# Shaping a minibinder for a TfoX N-terminal domain

The target is a TfoX N-terminal domain-containing protein from Gammaproteobacteria: MRVKSSLVIYVSEQLGFLGRISNRAIFGGVGIFCEERLLGIVFEEVLYLHTDKINIADYESRGMPQFKPYPNAFDLTTDHHRVPVEVVQDPEQLKSWGQRSLTASIESARAKQLAGIERVRHLKRKRKKKTPHRG

The starting design is a 76-residue helical minibinder: SKREEFAREIKRMEREARELKKVADEEVRKKIDILLSFLNSLEWLLYRISVERMEKLVKQAEEALNRAIEEHKRKQ

Structure prediction before any mutation:
């Protein structure tokens, strides 16, 4: 079935201010991507958002569990935690938590890339994958 | 690169899982189907999450495949 759930539609609309939002099936649920970066997952009508050391404290302090898509088959987890239901239901809170997840994701990736990529960029032309062709 | 290494490992595990599926019983086949779905998700995410995260997920998938293989062998 390719009919999107109302939760997927709602979350995608609320988080649209962050950038271009797209959805894809992932981990048995629906991945919410912002500018091709996995921001969250909707699984069985529950929203999970990206977490890492930068933003996980707010989730853990509320006892929010980590995403585990196949608990009965094998022990697989990802770096996403359940968003409290009161946050999901309040558009302003949802936007705030979504922005924090996106910011954390970008800063974590940038820190790791900076250690490696900046050395490469100083050796090479720079330009990302979008190097224009001159005709 | 590290991501190209992960891509090769994902493809290897997909091949091994599909070969096991040909000979496994229904219980193991169900776990293989879940693993194949998970591996497909990892392939999509290969350049969309950090190397550290991808490494953790690939290791989890490998453990799951190894357990499915062992379960099949024990039933022989």
């Amino acid at each position: 079935m390719r009919v999107k759930s109302s939760l997927v539609i709602y979350v995608s609309e609320q988080l649209g201010f962050l950038g271009r939002i797209s959805n894809r099936a992932i981990f048995g649920g629906v991945g919410i991507f912002c500018e091709e970066r996995l921001l969250g997952i909707v699984f069985e009508e529950v929203l999970y958002l990206h977490t890492d050391k930068i933003n996980i404290a707010d989730y853990e302090s509320r006892g929010m569990p980590q995403f585990k898509p196949y608990p009965n088959a094998f022990d697989l987890t990802t770096d996403h935690h359940r968003v409290p239901v009161e946050v999901v239901q309040d558009p302003e809170q949802l936007k705030s938590w979504g922005q924090r997840s996106l910011t954390a994701s970008i800063e974590s990736a940038r820190a790791k890339q900076l250690a490696g990529i900046e050395r490469v960029r100083h050796l090479k032309r720079k330009r990302k994958k979008k190097t224009p062709h001159r005709g | 690169s590290k991501r190209e290494e992960f891509a090769r490992e994902i493809k290897r595990m997909e091949r091994e899982a599909r070969e096991l599926k040909k000979v496994a019983d229904e219980e193991v086949r169900k776990k293989i189907d879940i693993l194949l779905s998970f591996l497909n998700s990892l392939e999509w995410l290969l350049y969309r999450i950090s190397v550290e995260r991808m490494e953790k997920l690939v290791k989890q998938a490998e453990e799951a495949l190894n357990r499915a293989i062992e379960e099949h062998k024990r039933k022989q």

The site includes the target's strand residues R24, I26 and F33 and a loop surface bearing F27, Y70, F74 and L76, with charged E36, D79 and K112 nearby. The binder meets it mainly through its second and third helices. All structures and binding outcomes here are computed, not measured.

Each step substitutes binder residues in the current lead, the best design so far, and is judged against it.

## R53S

The binder's R53 hydrogen-bonds to target H50 and forms a salt bridge with D79. Could R53S cost the binder some of its predicted grip?

No, the modelled grip tightens, and R53S is carried forward. Serine hydrogen-bonds to D79, and binder I49 now reaches target L38. The shorter side chain may let the binder settle closer.

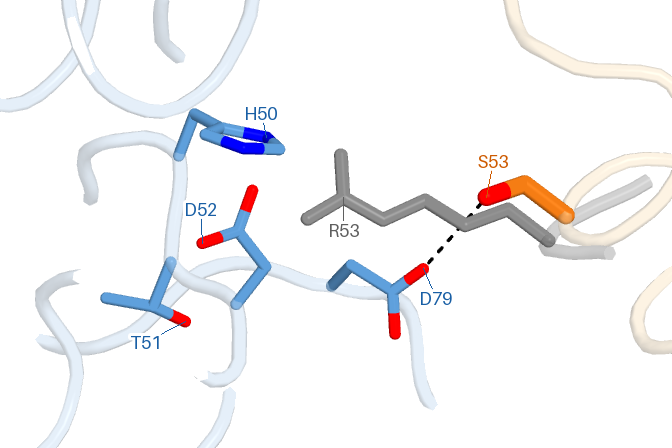
R53S near target H50 and D79, with the old side chain gray, the new one orange and target residues blue. Dashes in these pictures mark polar contacts in a single prediction; the discussion ignores those that don't recur across predictions.

## F38E

Binder F38 nestles among target F27, Y70 and L76. If F38E were made, would predicted binding suffer?

Yes, it would suffer badly, and the model cannot place the binder reliably. Burying a charge among these greasy side chains is probably costly.

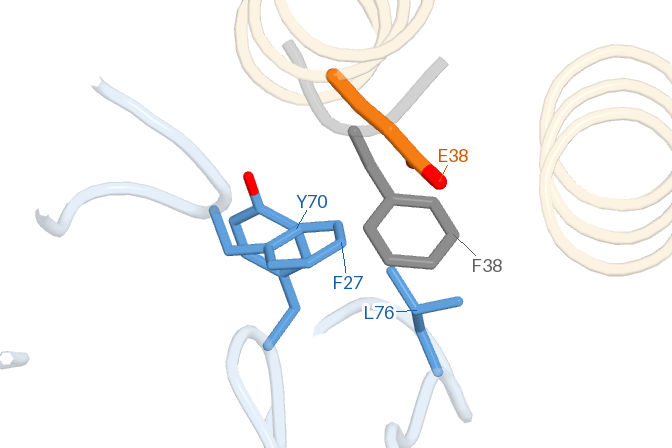
F38E beside target F27, Y70 and L76.

## L45W

Binder L45 lies against target F27, F33 and L38. With L45W, is modelled binding tightened or loosened?

Greatly loosened, by the look of it. Tryptophan keeps only F27, the binder shifts, and its F38 and L42 lose that same ring. The indole seems too large for this space.

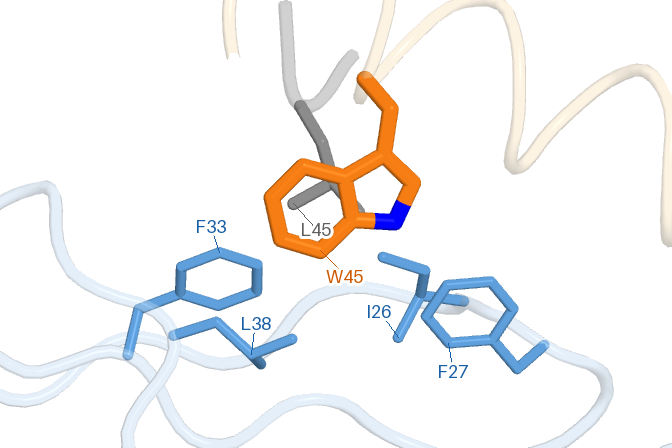
L45W among target I26, F27, F33 and L38.

## I49L and Q60M

Binder I49 touches target L38, while Q60 rests on L76 and hydrogen-bonds to T77, including its backbone. Is the I49L/Q60M variant a stronger binder in the model?

No, it is predicted to be weaker. Leucine still touches L38, but binder L45 no longer does. Methionine meets L76 and T77 without the hydrogen bonds. Either substitution could be responsible.

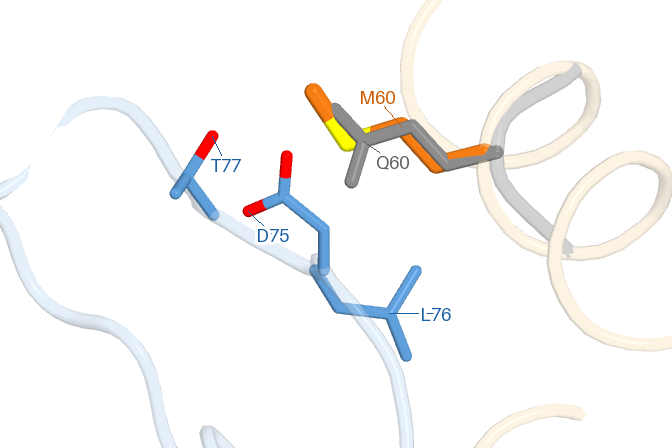
Q60M beside target D75, L76 and T77.

## A64F

Binder A64 sits against target F74. Is A64F deleterious to predicted binding?

Yes, it comes out as deleterious, although phenylalanine keeps F74 and adds A73. The contacts do not explain the loss, though a rigid ring may be awkward to accommodate.

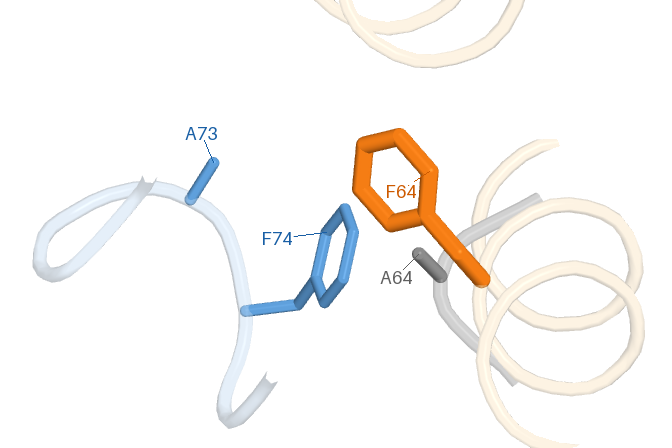
A64F next to target A73 and F74.

## I34V and S53N

Binder I34 contacts target Y70 and F74, and S53 hydrogen-bonds to D79. Could I34V with S53N weaken the computed grip?

Yes, the modelled grip loosens. Valine keeps both rings and adds A73, but asparagine only grazes D79. The missing hydrogen bond is a plausible cause, though the smaller valine may contribute.

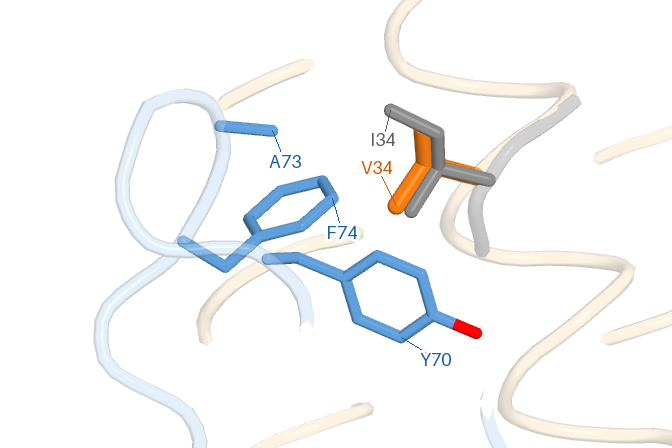
I34V with target Y70, A73 and F74.

## F38Q

F38Q puts a neutral amide where the binder's ring meets target F27, Y70 and L76. Would predicted binding suffer?

Yes, though less than with glutamate. Glutamine touches Y70, F74 and L76 but misses F27, and a new salt bridge from binder R67 to target D75 does not compensate. Even uncharged polarity appears to suit this patch poorly.

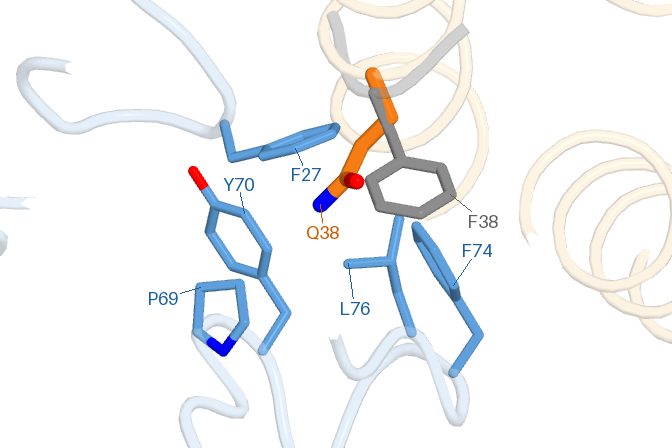
F38Q among target F27, P69, Y70, F74 and L76.

## L35K and Q60E

Binder L35 leans on target F74, and Q60 engages L76 and T77. Do L35K and Q60E tighten or loosen modelled binding?

They appear to loosen it sharply, leaving no trustworthy placement. Lysine brings charge to an aromatic contact, while glutamate cannot donate hydrogen bonds as glutamine can. Either might do the damage.

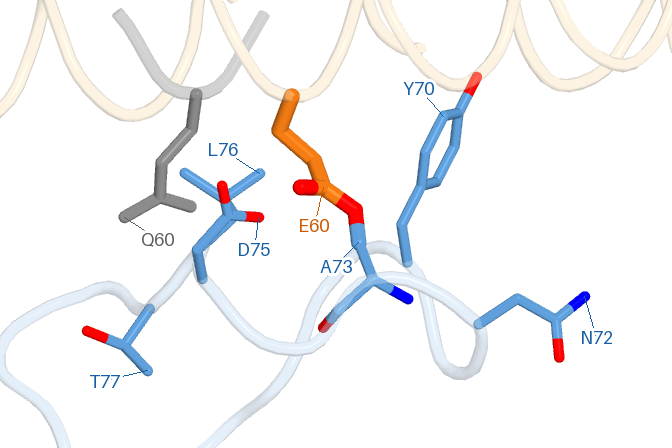
Q60E near target Y70, D75, L76 and T77.

## S41F and Q60F

Binder S41 fits against target I26 and F27 and hydrogen-bonds to the F27 backbone, while Q60 bonds to T77. Is the S41F/Q60F variant expected to bind more strongly?

No, it is predicted to be far weaker. F41 touches only I26, and F60 meets F27, P69, Y70 and L76. The binder moves, its L42 and L45 losing F27 and its I34 losing F74. Bulky rings replacing hydrogen-bonding groups probably spoil the fit.

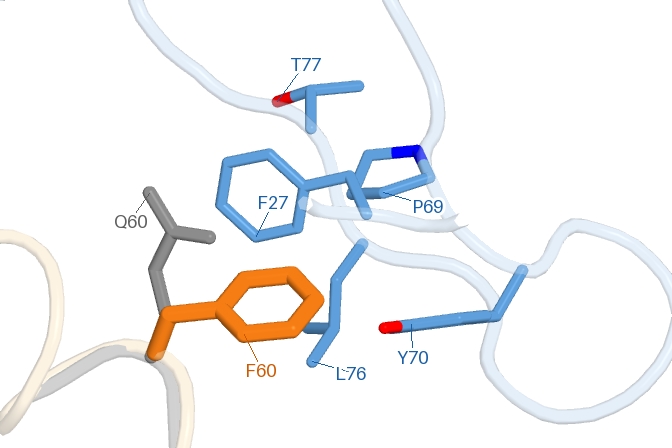
Q60F near target F27, Y70, L76 and T77, with the old binder laid onto the new pose.

## S41Y and A64S

Binder S41 bonds to the backbone of target F27, and A64 touches F74. Are S41Y and A64S together deleterious in the model?

Yes, severely. S64 keeps F74, and Y41 reaches I26, F27 and L76 without the backbone bond. The binder is displaced, pulling its F38 and L42 off F27. Crowding at position 41 is the likelier cause, though it is not tested alone.

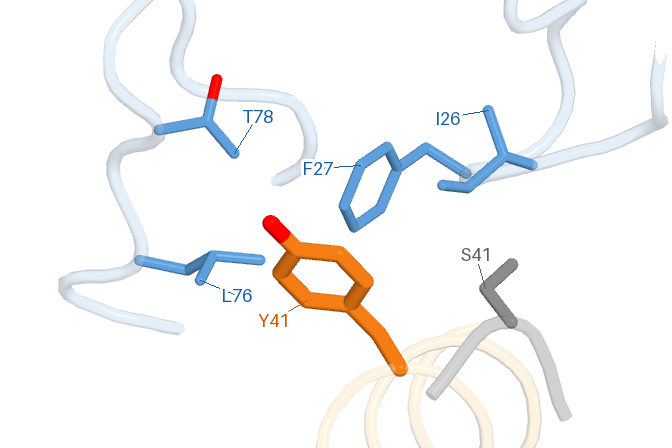
S41Y beside target I26, F27, L76 and T78.

## Q60R and R67N

Binder Q60 contacts target L76 and T77, whereas R67 only brushes D75. Could Q60R with R67N cost some predicted grip?

Yes, the computed grip slackens. N67 finds no lasting partner, and R60 retains L76 but loses the T77 hydrogen bonds. Every replacement of Q60 so far has fared worse, though always alongside another substitution.

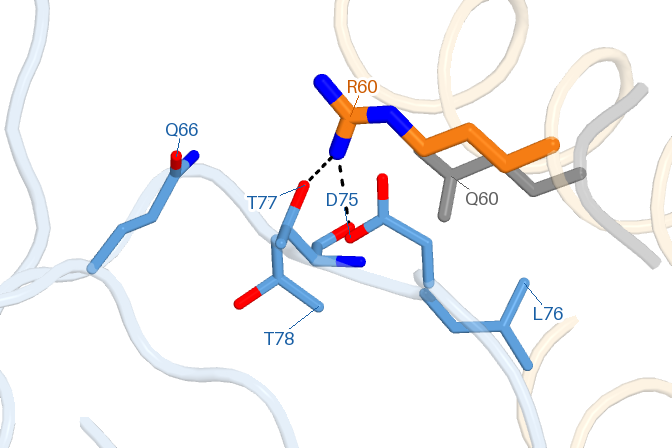
Q60R near target D75, L76, T77 and T78.

## K31L and V51D

Binder K31 lies against target F74, and V51 has no stable contact. If K31L and V51D were made, would modelled binding suffer?

No, it would actually improve, and both join the current lead. Leucine covers A73 as well as F74, plausibly suiting this nonpolar edge better than lysine. D51 stays clear of the target, but an indirect contribution remains possible.

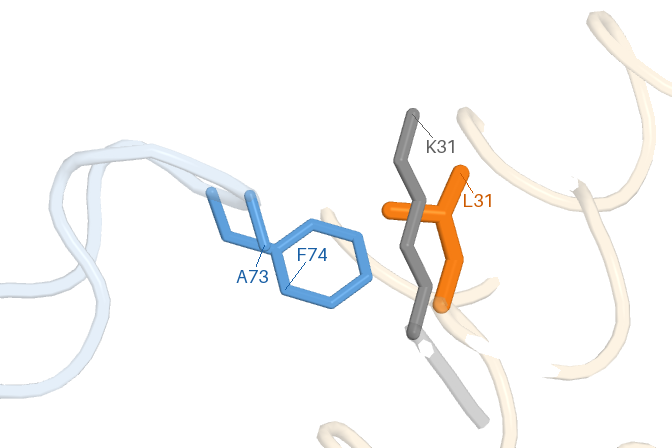
K31L against target A73 and F74.

## S41Y and K56Y

Binder S41 sits by target I26 and F27, and K56 forms a salt bridge with D79. With S41Y and K56Y, is predicted binding tightened or loosened?

Much loosened, it seems. Y56 gives up the salt bridge and only skims T77. Y41 gains L38, T78 and a hydrogen bond to the D79 backbone, but the binder shifts and its L42 again loses F27. That recurring displacement suggests position 41 lacks room for a ring.

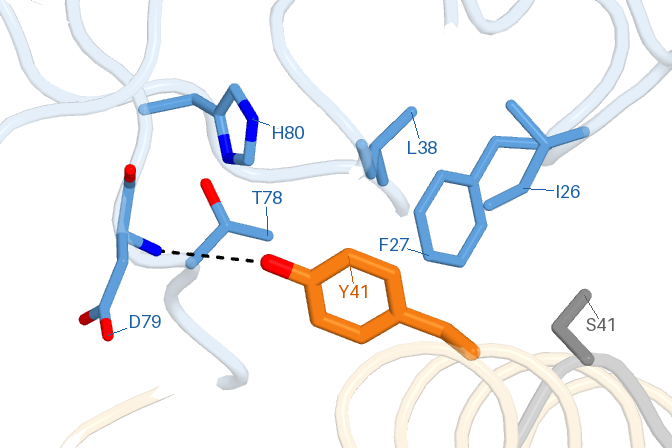
S41Y among target I26, F27, L38, T78 and D79.

## E52K and A64N

Binder E52 pairs with target K112, and A64 touches F74. Is the E52K/A64N variant a stronger binder by prediction?

No, it is modelled as weaker. K52 disengages, perhaps repelled by K112, while N64 sets a polar amide against F74. Their effects cannot be separated.

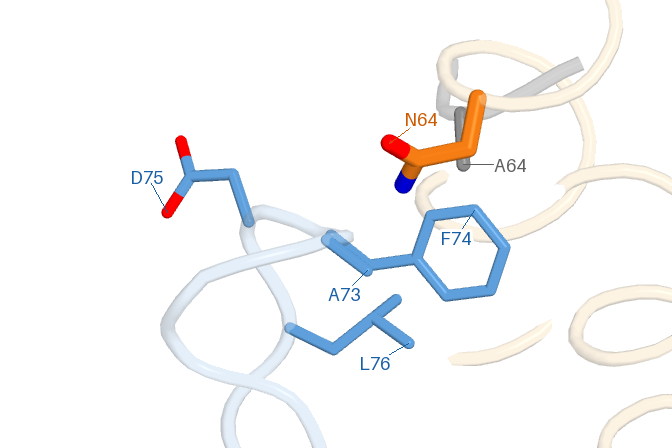
A64N near target A73, F74, D75 and L76.

## S37I and F38M

Binder S37 just reaches target Y70, while F38 contacts F27, Y70 and L76. Are S37I and F38M deleterious to computed binding?

Yes, the model finds the pair deleterious. I37 picks up F27, but M38 keeps only L76. Binder R48, K56 and L57 also lose their links to target L38, D79 and T78, respectively. Flexible methionine may fill the patch less well than a ring, although S37I could share the blame.

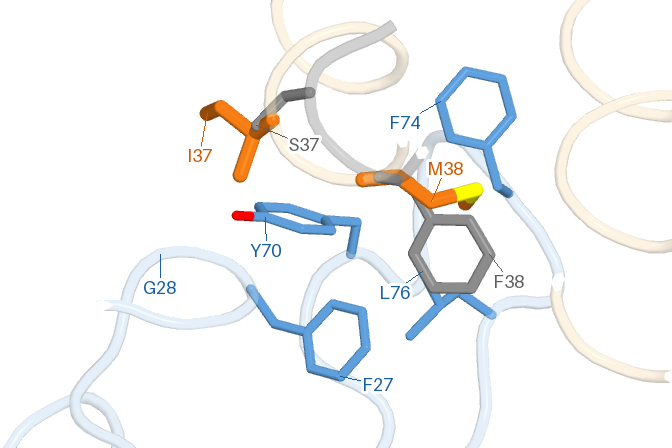
F38M and S37I near target F27, Y70, F74 and L76.

## I34K

Binder I34 now spans target Y70, A73 and F74. Could I34K loosen the predicted grip?

Yes, the modelled grip weakens. Lysine holds only Y70, and a new contact between binder F38 and target P69 does not make up the difference. A branched, nonpolar side chain seems the better match.

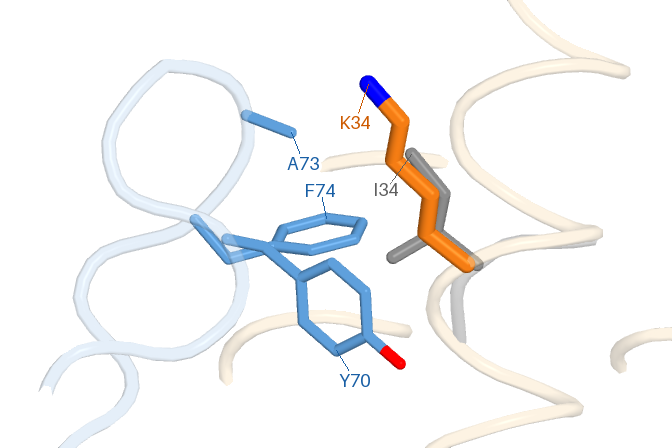
I34K beside target Y70, A73 and F74.

## W44Y and A68L

Binder W44 rests on target R24 and F33, and A68 makes no lasting contact. If W44Y and A68L were made, would predicted binding suffer?

No, it would improve, and both are carried forward. Tyrosine keeps R24 and F33 and adds I26. L68 reaches F74, although binder L31 lets go of it. Either the slimmer ring or the longer nonpolar reach could account for the gain.

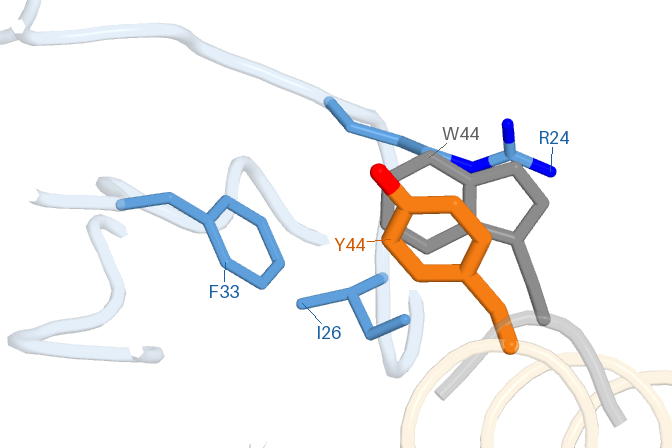
W44Y against target R24, I26 and F33.

## I32V

Binder I32 has no consistent contact with the target. With I32V, is modelled binding tightened or loosened?

Seemingly neither, and the current lead stands. Valine also stays out of the interface, so the lost methyl group probably matters little.

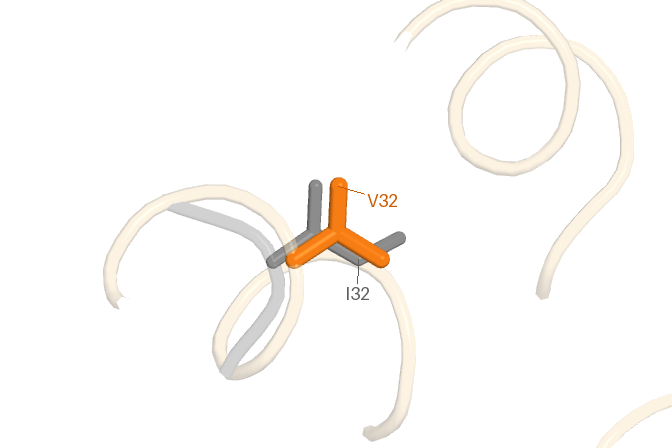
I32V, with no target residue close enough to draw.

## E52W and A64I

Binder E52 lies along target K112 and forms a salt bridge with it, while A64 touches F74. Is the E52W/A64I variant predicted to bind more strongly?

No, it is expected to bind about as well, and is not kept. W52 touches K112 without the salt bridge, and I64 adds L76. Binder L31 regains F74 as L68 loses it, and Q60 drops a hydrogen bond to T77. Gains and losses may cancel.

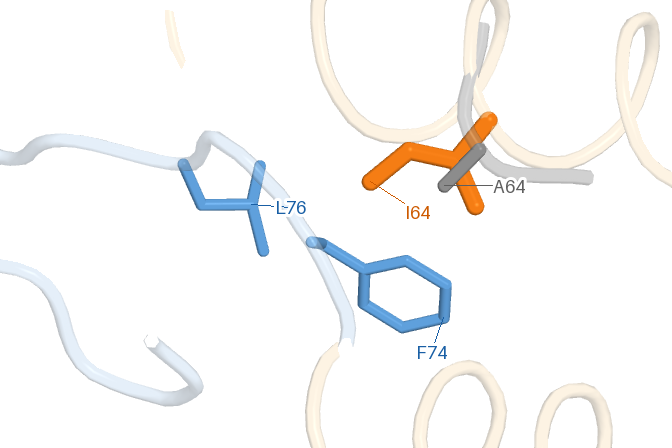
A64I beside target F74 and L76.

## What this target wants

The best design carries K31L, W44Y, V51D, R53S and A68L. It has a confidently modelled interface and is predicted to bind far better than the start: SKREEFAREIKRMEREARELKKVADEEVRKLIDILLSFLNSLEYLLYRISDESMEKLVKQAEEALNRLIEEHKRKQ

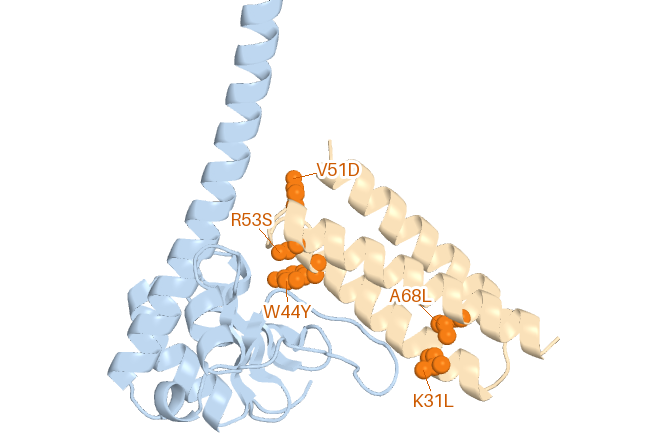
The final complex, with the target pale blue, the binder pale orange and the side chains that differ from the start as orange spheres.

The predictions favor a closely fitted nonpolar core. Binder F38 supplies a ring for target F27, Y70 and L76, while leucines 42 and 45 cover F27 and Y44 meets R24, I26 and F33. Around target A73 and F74, they favor aliphatic residues at binder positions 31, 34, 35, 64 and 68.

They also favor well-placed polar groups: a small serine at 41 for the target's F27 backbone, Q60 for T77, and S53 and K56 for D79. Binder R48 pairs with target E36 throughout the first and final designs' models, though it is never substituted, and the salt bridge from E52 to target K112 may be replaceable.

The models argue against polar or charged residues at binder position 38, lysine at 34, tryptophan at 45 and phenylalanine at 64. On the evidence of paired substitutions, they also disfavor rings at 41, lysine at 35 or 52, and replacing Q60. A side chain that touches more of the target is not necessarily predicted to bind better, especially if it pushes its neighbors off the target's F27.